A glutamine projected from a target helix near the middle of the binding site, with a cluster of aromatic and other nonpolar side chains to one side. The target was an antibiotic biosynthesis monooxygenase from the FCB group, and the starting design was a three-helix minibinder of 68 residues. All structures and binding changes described here were computed, and none was measured in the laboratory.

Target sequence: MDQSVYWNLELHIKPEKKDTLQSLIDDMSASTKENEAGTLNYEWQVNEDMTECHIFERYTDSDALMVHLGNFQANFAERFFGILDIKRWQVYGNPNDQVKETLGSMGAQFLGRAGGFSR

Starting design: DELEENFEEFLESLAEFFRYKMANPDYDEDDPEYRRILRRFRRQSRFLRRLMEDPEYREAYVEYYRDR

Computed backbone of the complex, before any changes:
């Protein structure tokens, strides 16, 4: 049974900070790749004028997501919010009750699967 | 017990920090409420950084939240 938890995080880039975004992307991506075997997708996208940023994030399961949250708080959260603002955070997949409580208290919304398939 | 209290504080400080940032995209750095939230957040981030560097404590962190 698929236990993955995933989302496409939608962010606004602070205009005065856009020249610092690439180094944040590089550092967070390298750290996540090195330390989080359970983070399966970590894909940053920006628009041409560097005003909006999306991150597609897919975690093997809720445990993998909790590992990412710990690493994020420990190493990147202040820097992240110094450059980016969250515009929309909607969580998909199969989060456990702990993740629902934790991310919900952080402002995430949850959408349950209504149909469809994935191969 | 003391470790459990620290684990609970980690999530609470992170959630408080997120909620403030999401509600206040144009926050005032001198806002007393923000400064309190930031102090709490920074204290827990420093402790967590040391904890996550040790694989044994990192595993305890994951197990604690898995069982909640």
């Amino acid at each position: 049974m698929d236990q993955s938890v995933y989302w496409n995080l939608e962010l606004h880039i602070k205009p005065e900070k856009k020249d610092t975004l690439q180094s944040l992307i590089d550092d967070m991506s390298a750290s996540t790749k090195e330390n989080e075997a359970g983070t399966l997708n970590y894909e940053w996208q920006v628009n041409e004028d560097m005003t909006e940023c999306h991150i597609f994030e897919r975690y093997t399961d809720s445990d993998a997501l909790m590992v990412h949250l710990g690493n994020f708080q420990a190493n990147f959260a202040e820097r992240f919010f110094g450059i980016l603002d969250i515009k929309r955070w909607q969580v998909y997949g199969n989060p456990n009750d702990q993740v629902k409580e934790t991310l919900g208290s952080m402002g995430a919304q949850f959408l349950g699967r209504a149909g469809g398939f994935s191969r | 017990d003391e470790l459990e209290e620290n684990f609970e504080e980690f999530l609470e400080s992170l959630a408080e920090f997120f909620r403030y940032k999401m509600a206040n995209p144009d926050y005032d750095e001198d806002d007393p409420e923000y400064r309190r939230i930031l102090r709490r957040f920074r204290r827990q981030s420093r402790f967590l950084r040391r904890l996550m560097e040790d694989p044994e404590y990192r595993e305890a962190y994951v197990e604690y939240y898995r069982d909640r």

Binder helix 1 ran from that glutamine, target Q73, across target F81, I86, W89 and M106. Helix 2 faced target G70 to E78, and helix 3 met target D63, M66 and Q98. Every edit was to the binder, and each mutant was built from and compared with the best design so far.

## Mutant 1: R19K, R42H

Binder R19, in helix 1, hydrogen-bonded to the backbone of target S105, and R42, in helix 2, formed a salt bridge with target E78. With both edits, predicted affinity fell sharply, and the starting design was retained. No reliable pose emerged. Histidine is shorter than arginine and mostly uncharged, so a lost salt bridge may have contributed.

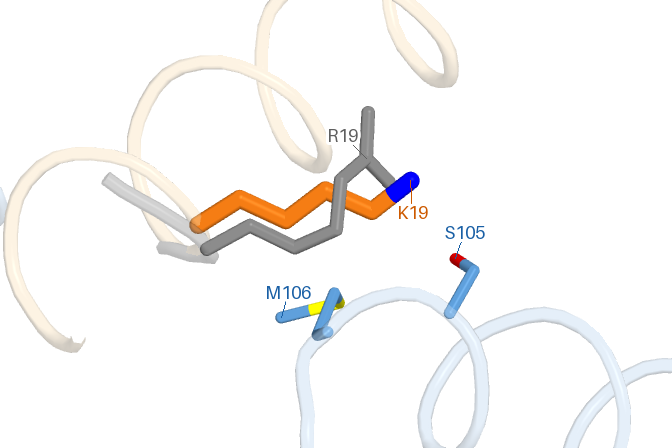
R19K near target S105 and M106, with the old side chain gray, the new one orange and target residues blue. Throughout, dashed lines are the polar contacts of just the one model drawn; a bond that most other predictions lack is treated as absent in the text.

## Mutant 2: S13A, A15I

In helix 1, binder S13 hydrogen-bonded to target Q73, and A15 rested against target S105. The edits appeared to impair modelled binding severely and were dropped. I15 added contact with target M106, but A13 only grazed Q73, and binder S45 lost its hold on that glutamine too. Weaker polar anchoring at Q73 was a plausible cause.

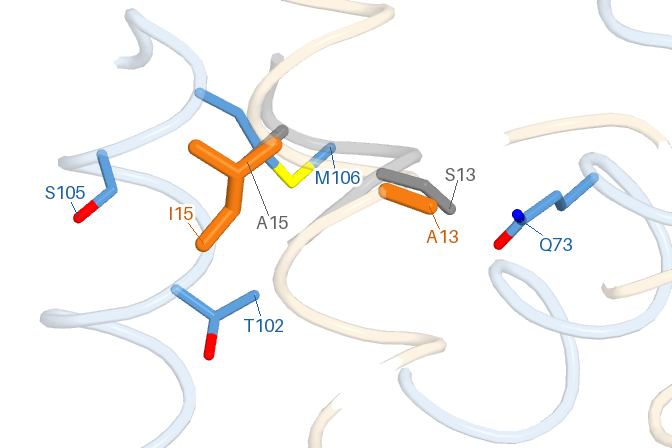
A15I and S13A with target Q73, T102, S105 and M106.

## Mutant 3: F41M, M52I

In helix 2, binder F41 lay against target Q73 and A77, while M52 brushed target V67 and N71. The predicted annotation was strongly affinity-reducing, and neither edit was kept. The binder could not be placed with confidence. Replacing a flat ring with a flexible chain may have removed support beside Q73, though M52I could also have been responsible.

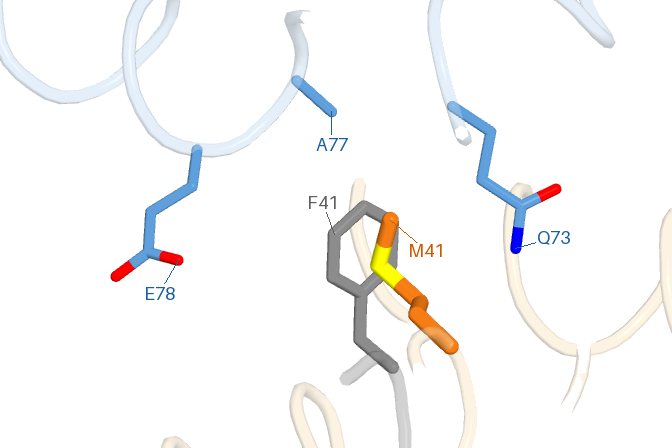
F41M with target Q73, A77 and E78.

## Mutant 4: A15I, F17Y

Binder A15 touched target S105, and F17, also in helix 1, contacted target A77, E78 and F81. Swapping in these edits left a much stronger predicted binder, which became the best design so far. I15 spanned target T102, S105 and M106, while Y17 kept only F81. Isoleucine probably filled space that alanine left empty, although its presence in mutant 2 showed that it did not guarantee a gain.

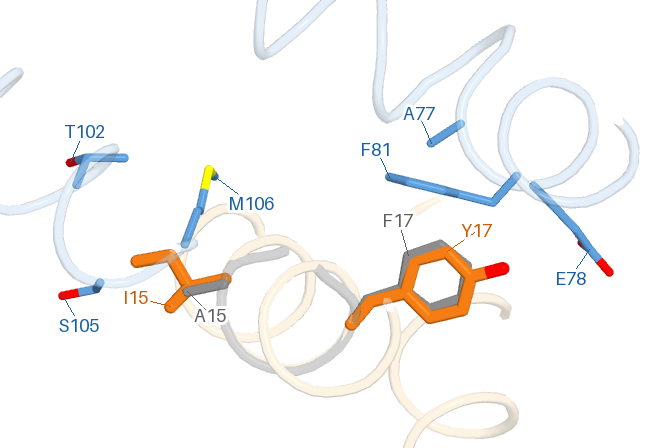
F17Y and A15I with target A77, E78, F81, T102, S105 and M106.

## Mutant 5: L11H, S45H

Binder L11, in helix 1, packed against target M66 and T102, and S45, in helix 2, against target Q73, whose backbone it hydrogen-bonded. With the two histidines, expected affinity dropped steeply, and mutant 4 stood. No trustworthy pose was found. A polar ring may have suited neither the leucine's greasy contact nor the serine's small space.

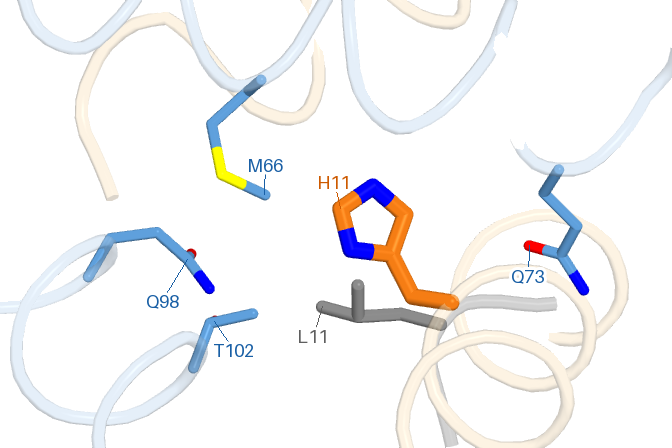
L11H, laid onto the earlier design's pose, with target M66, Q73, Q98 and T102.

## Mutant 6: I15T, F18Y

Binder I15 covered target T102, S105 and M106, and F18, a turn along helix 1, sat among target F72, F81, I86, W89 and M106. The edits appeared to weaken predicted binding greatly and were discarded. T15 lost T102, Y18 lost F72 and W89, and binder M22 slipped off target I86 and G107. Both edits brought hydroxyls to a largely nonpolar surface, where burying them was probably costly.

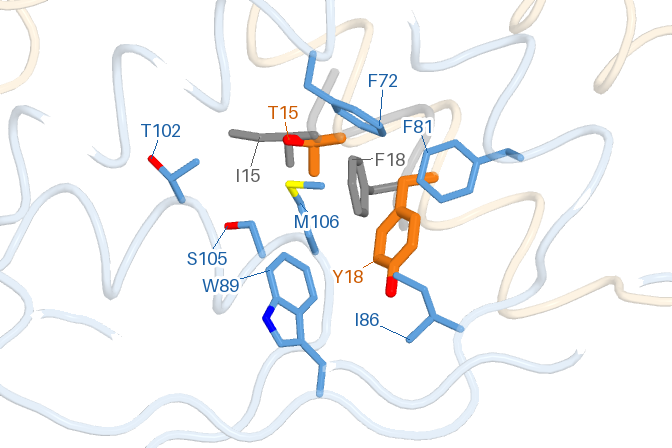
F18Y and I15T with target F72, F81, I86, W89, T102, S105 and M106.

## Mutant 7: P25R, F41T

Binder P25, in the loop after helix 1, lightly touched target D85, and F41 contacted target Q73 and A77. The computed effect was heavily affinity-reducing, so the pair was set aside. R25 reached D85 without forming a salt bridge. T41 lost A77, and binder F10 and S45 lost their hydrogen bonds to Q73, suggesting that threonine was too small to brace this region.

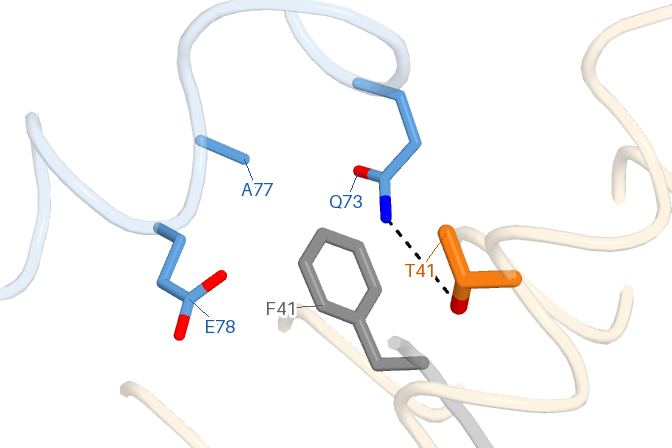
F41T with target Q73, A77 and E78.

## Mutant 8: K21R, L48A

Binder K21, in helix 1, leaned on target F81, and L48, in helix 2, on target G70, Q73 and A74. Swapping in the pair gave a stronger predicted binder and a new best design so far. R21 added a hydrogen bond to the F81 backbone, despite lying near the positive charge of target K14. A48 gave up G70, which binder F10 and M52 now touched. The new bond, a closer fit allowed by alanine, or both may have helped.

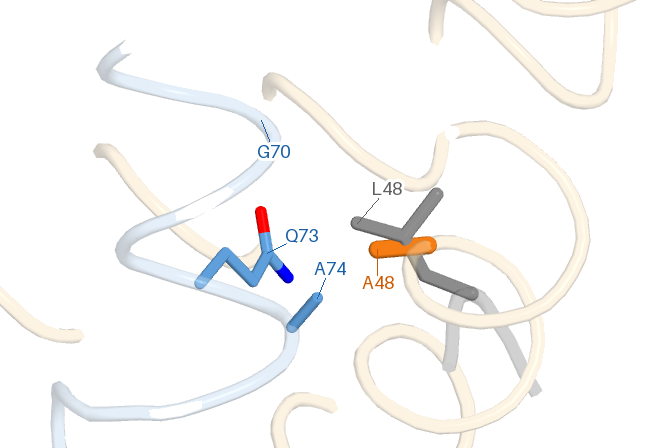
L48A with target G70, Q73 and A74.

## Mutant 9: S13A, Y65F

Binder S13 hydrogen-bonded to target Q73, and Y65, in helix 3, lay against target M66 and Q98. With both hydroxyls removed, predicted affinity fell, and mutant 8 was retained. F65 kept the tyrosine's contacts, whereas A13 had no stable partner. As in mutant 2, the missing bond to Q73 was a likely cause, though S13A was never tested alone.

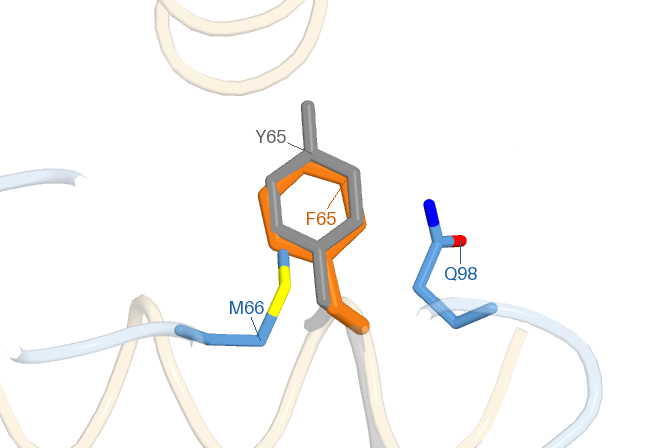
Y65F with target M66 and Q98.

## Mutant 10: M22I, R58E

Binder M22, late in helix 1, contacted target I86, W89 and G107, while R58, in helix 3, had no consistent partner. The edits appeared to impair modelled binding and were not kept. I22 lost G107, E58 met target V67, and binder M52 left target G70. A carboxylate beside valine may have been unfavorable, but the contacts did not settle which edit mattered.

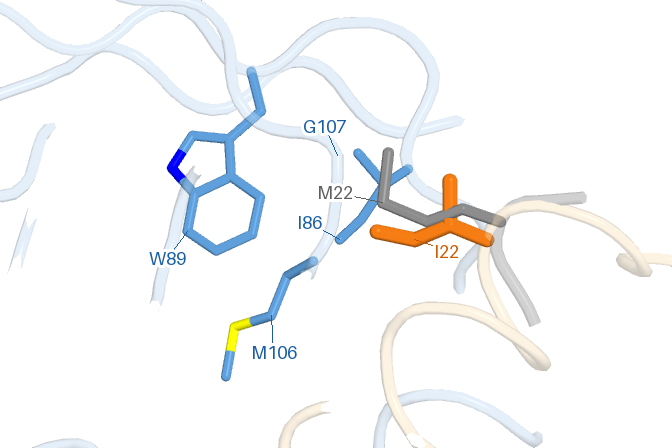
M22I with target I86, W89, M106 and G107.

## Mutant 11: R19A, A48V, R68Y

Binder R19 bonded to the target S105 backbone, A48 touched target Q73 and A74, and the terminal R68 skimmed target Q98. The predicted annotation was markedly affinity-reducing, and all three edits were dropped. A19 lost the hydrogen bond and V48 lost Q73. Although Y68 settled against Q98, binder L11 left target M66 and T102. The missing bond and added bulk at position 48 may have shifted the binder.

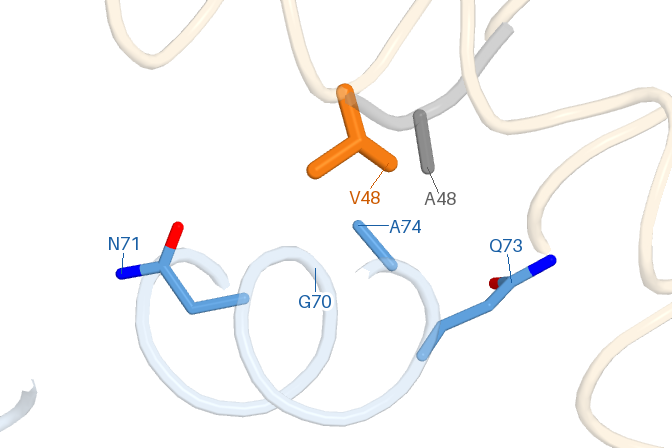
A48V with target G70, N71, Q73 and A74.

## Mutant 12: P25Y, Y65W

Binder P25 now rested on target D85, and Y65 on target M66 and Q98. Swapping in the larger rings left a far weaker predicted binder, which was not pursued. Both kept the same partners, but binder Y61 lost its hydrogen bond to the M66 backbone. Tryptophan may have crowded helix 3, or removing proline may have loosened the loop.

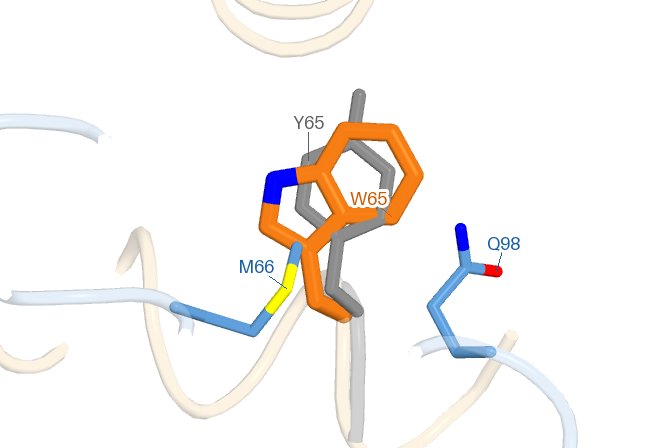
Y65W with target M66 and Q98.

## Mutant 13: S45Y, R68D

In the best design so far, binder S45 had no persistent target contact, and R68 only skimmed target Q98. With these edits, expected affinity fell substantially, and mutant 8 stood. Y45 touched target A74 and hydrogen-bonded to target E78, while D68 had no steady partner. Binder M52 and Y65 lost target G70 and M66, respectively, so the tyrosine may have gained its bond by wedging the helices apart.

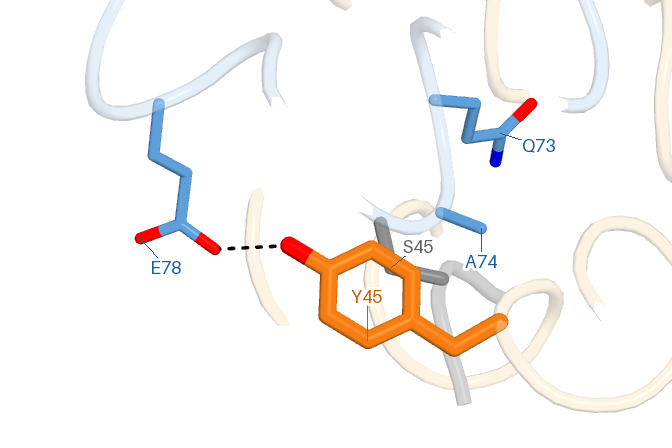
S45Y with target Q73, A74 and E78.

## Mutant 14: R42E, Y61H

Binder R42 paired with target E78, and Y61, in helix 3, packed against target M66 and bonded to its backbone. The edits appeared to damage predicted binding badly and were discarded. The modelled pose was unreliable. Glutamate would be expected to repel E78, and histidine was probably too short to replace the tyrosine's bond.

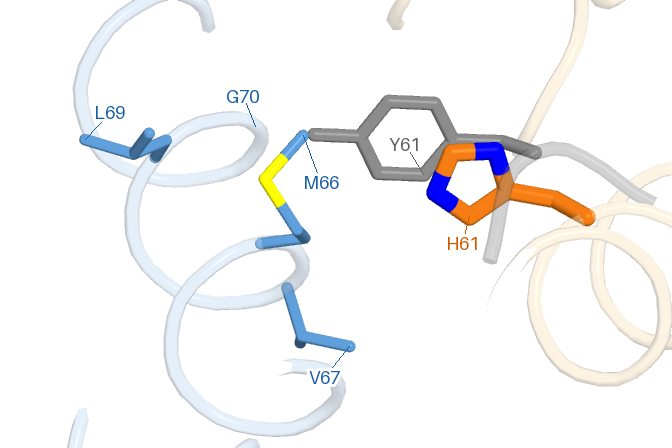
Y61H, laid onto the earlier design's pose, with target M66, V67, L69 and G70.

## Mutant 15: M22D, R68L

Binder M22 covered target I86, W89 and G107, while R68 made only glancing contact with target Q98. The computed effect was severely affinity-reducing, and neither edit was retained. No dependable pose was obtained. A charged aspartate against the nonpolar I86 and W89 seemed the likelier cause.

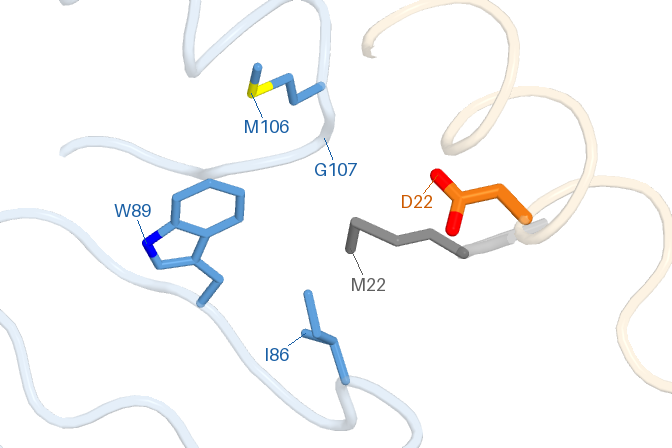
M22D, laid onto the earlier design's pose, with target I86, W89, M106 and G107.

## Mutant 16: F10M, D26E, Q44M

Binder F10, in helix 1, contacted target G70 and Q73. Binder D26, in the loop, had no steady partner, and Q44, in helix 2, brushed Q73. Swapping in all three edits produced a stronger predicted binder, which became the best design so far. M10 traded the ring's packing for a hydrogen bond from its own backbone to Q73, while E26 and M44 stayed peripheral. Flexible methionine may have accommodated Q73 better, but these small changes did not clearly explain the gain.

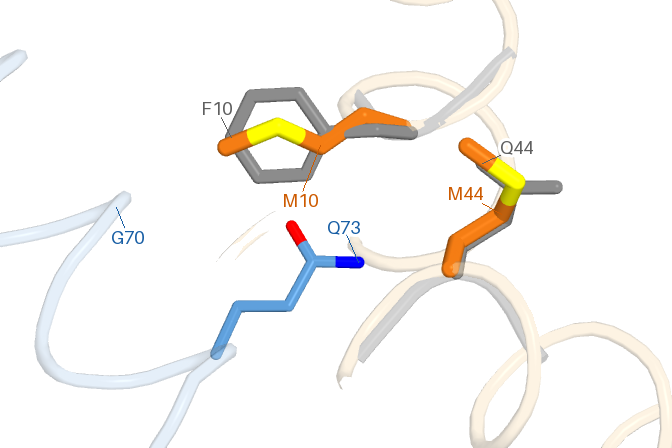
F10M and Q44M with target G70 and Q73.

## Mutant 17: F18M, M22I, F41H

Binder F18 sat among target F72, F81, I86, W89 and M106, with M22 on target I86 and G107, and F41 on target Q73 and A77. With the three edits, predicted affinity held about steady, and mutant 16 was retained. M18 lost only I86, which I22 covered along with F81, W89 and M106. H41 kept Q73 and exchanged A77 for target E78. The nonpolar pair apparently shared out the cluster, and histidine preserved a flat ring at position 41.

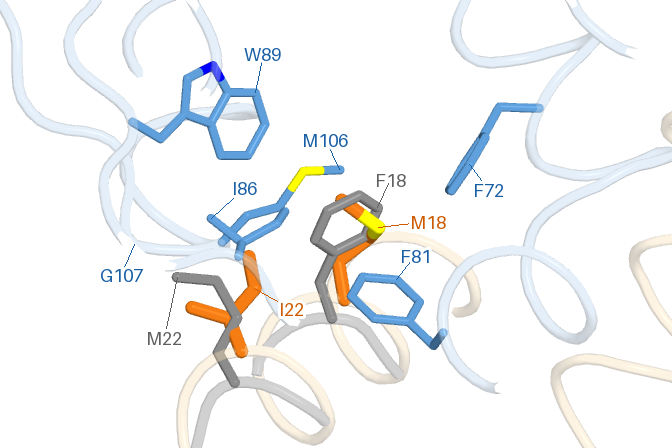
F18M and M22I with target F72, F81, I86, W89, M106 and G107.

## Mutant 18: R19K, R49P

Binder R19 and R49 hydrogen-bonded to the backbone of target S105 and A74, respectively. The edits appeared to impair modelled binding greatly and were dropped. K19 touched target S105 and M106, and P49 touched target G70 and A74, but both bonds were gone, as was that between binder M10 and target Q73. Proline probably distorted helix 2, and lysine did not reproduce the arginine's bonding.

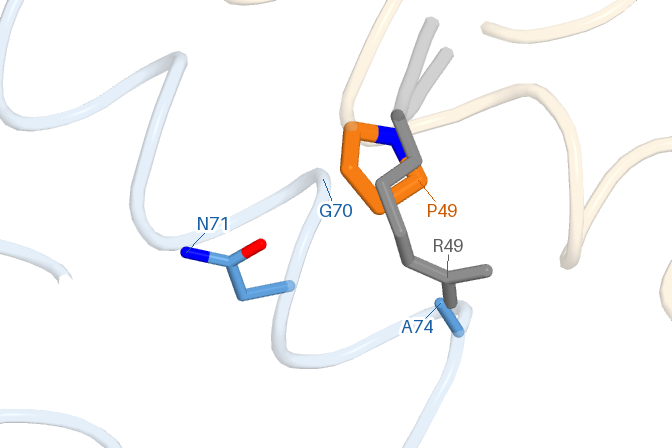
R49P, with the old binder laid onto the new pose, near target G70, N71 and A74.

## Mutant 19: I15F, A48M, M52W

Binder I15 lay on target T102, S105 and M106, A48 on target A74, and M52 on target V67 and G70. The predicted annotation was strongly affinity-reducing, and the edits were not kept. F15 held the same partners, M48 added G70, and W52 added target N71 and A74. However, binder L11, Y17 and L38 lost target M66, A77 and E78, respectively. The extra bulk probably displaced the binder elsewhere.

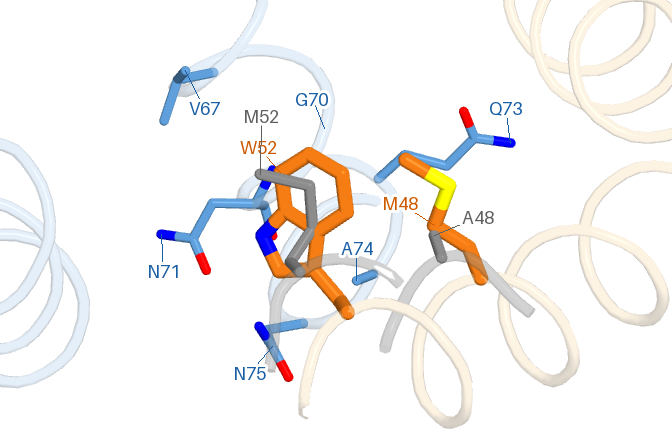
M52W and A48M with target V67, G70, N71, Q73, A74 and N75.

## Overall design and target preferences

The best design overall was mutant 16, carrying F10M, A15I, F17Y, K21R, D26E, Q44M and L48A. Its modelled interface was confident, and its predicted binding was far better than that of the starting design.

Final design: DELEENFEEMLESLIEYFRYRMANPEYDEDDPEYRRILRRFRRMSRFARRLMEDPEYREAYVEYYRDR

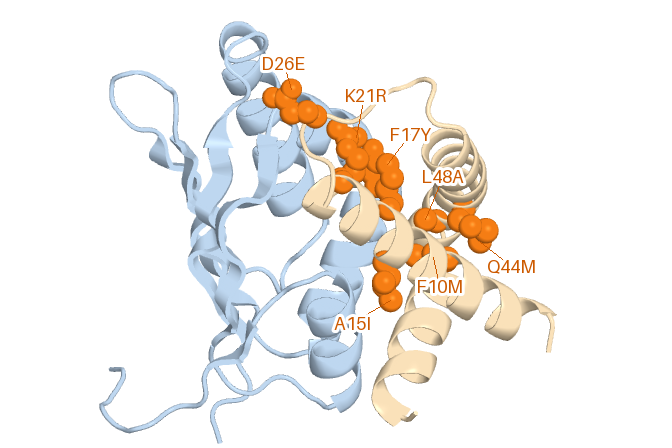
The whole final complex, with the target pale blue, the binder pale orange and side chains that differ from the start as orange spheres.

Because edits always came in groups, preferences at single positions remained inferences. The predictions favored a nonpolar face on binder helix 1: leucine at 11 against target M66 and T102, leucine at 14 against target L69, Q73 and M106, and isoleucine at 15 over target T102, S105 and M106. Binder F18 and M22 covered the cluster around target W89, where methionine and isoleucine together were also tolerated. Around target Q73, the predictions favored serine at binder position 13, a flat ring at 41, and small residues at 45 and 48.

The favored polar anchors were binder arginines at 19, 21 and 49, bonding to the backbone of target S105, F81 and A74, and at 42, pairing with target E78. Tyrosines at binder positions 61 and 65 held helix 3 against target M66. The predictions argued against polar or charged groups facing the nonpolar cluster, an acid opposite target E78, proline within helix 2, and added bulk against target G70 to A74, even when that bulk made new contacts.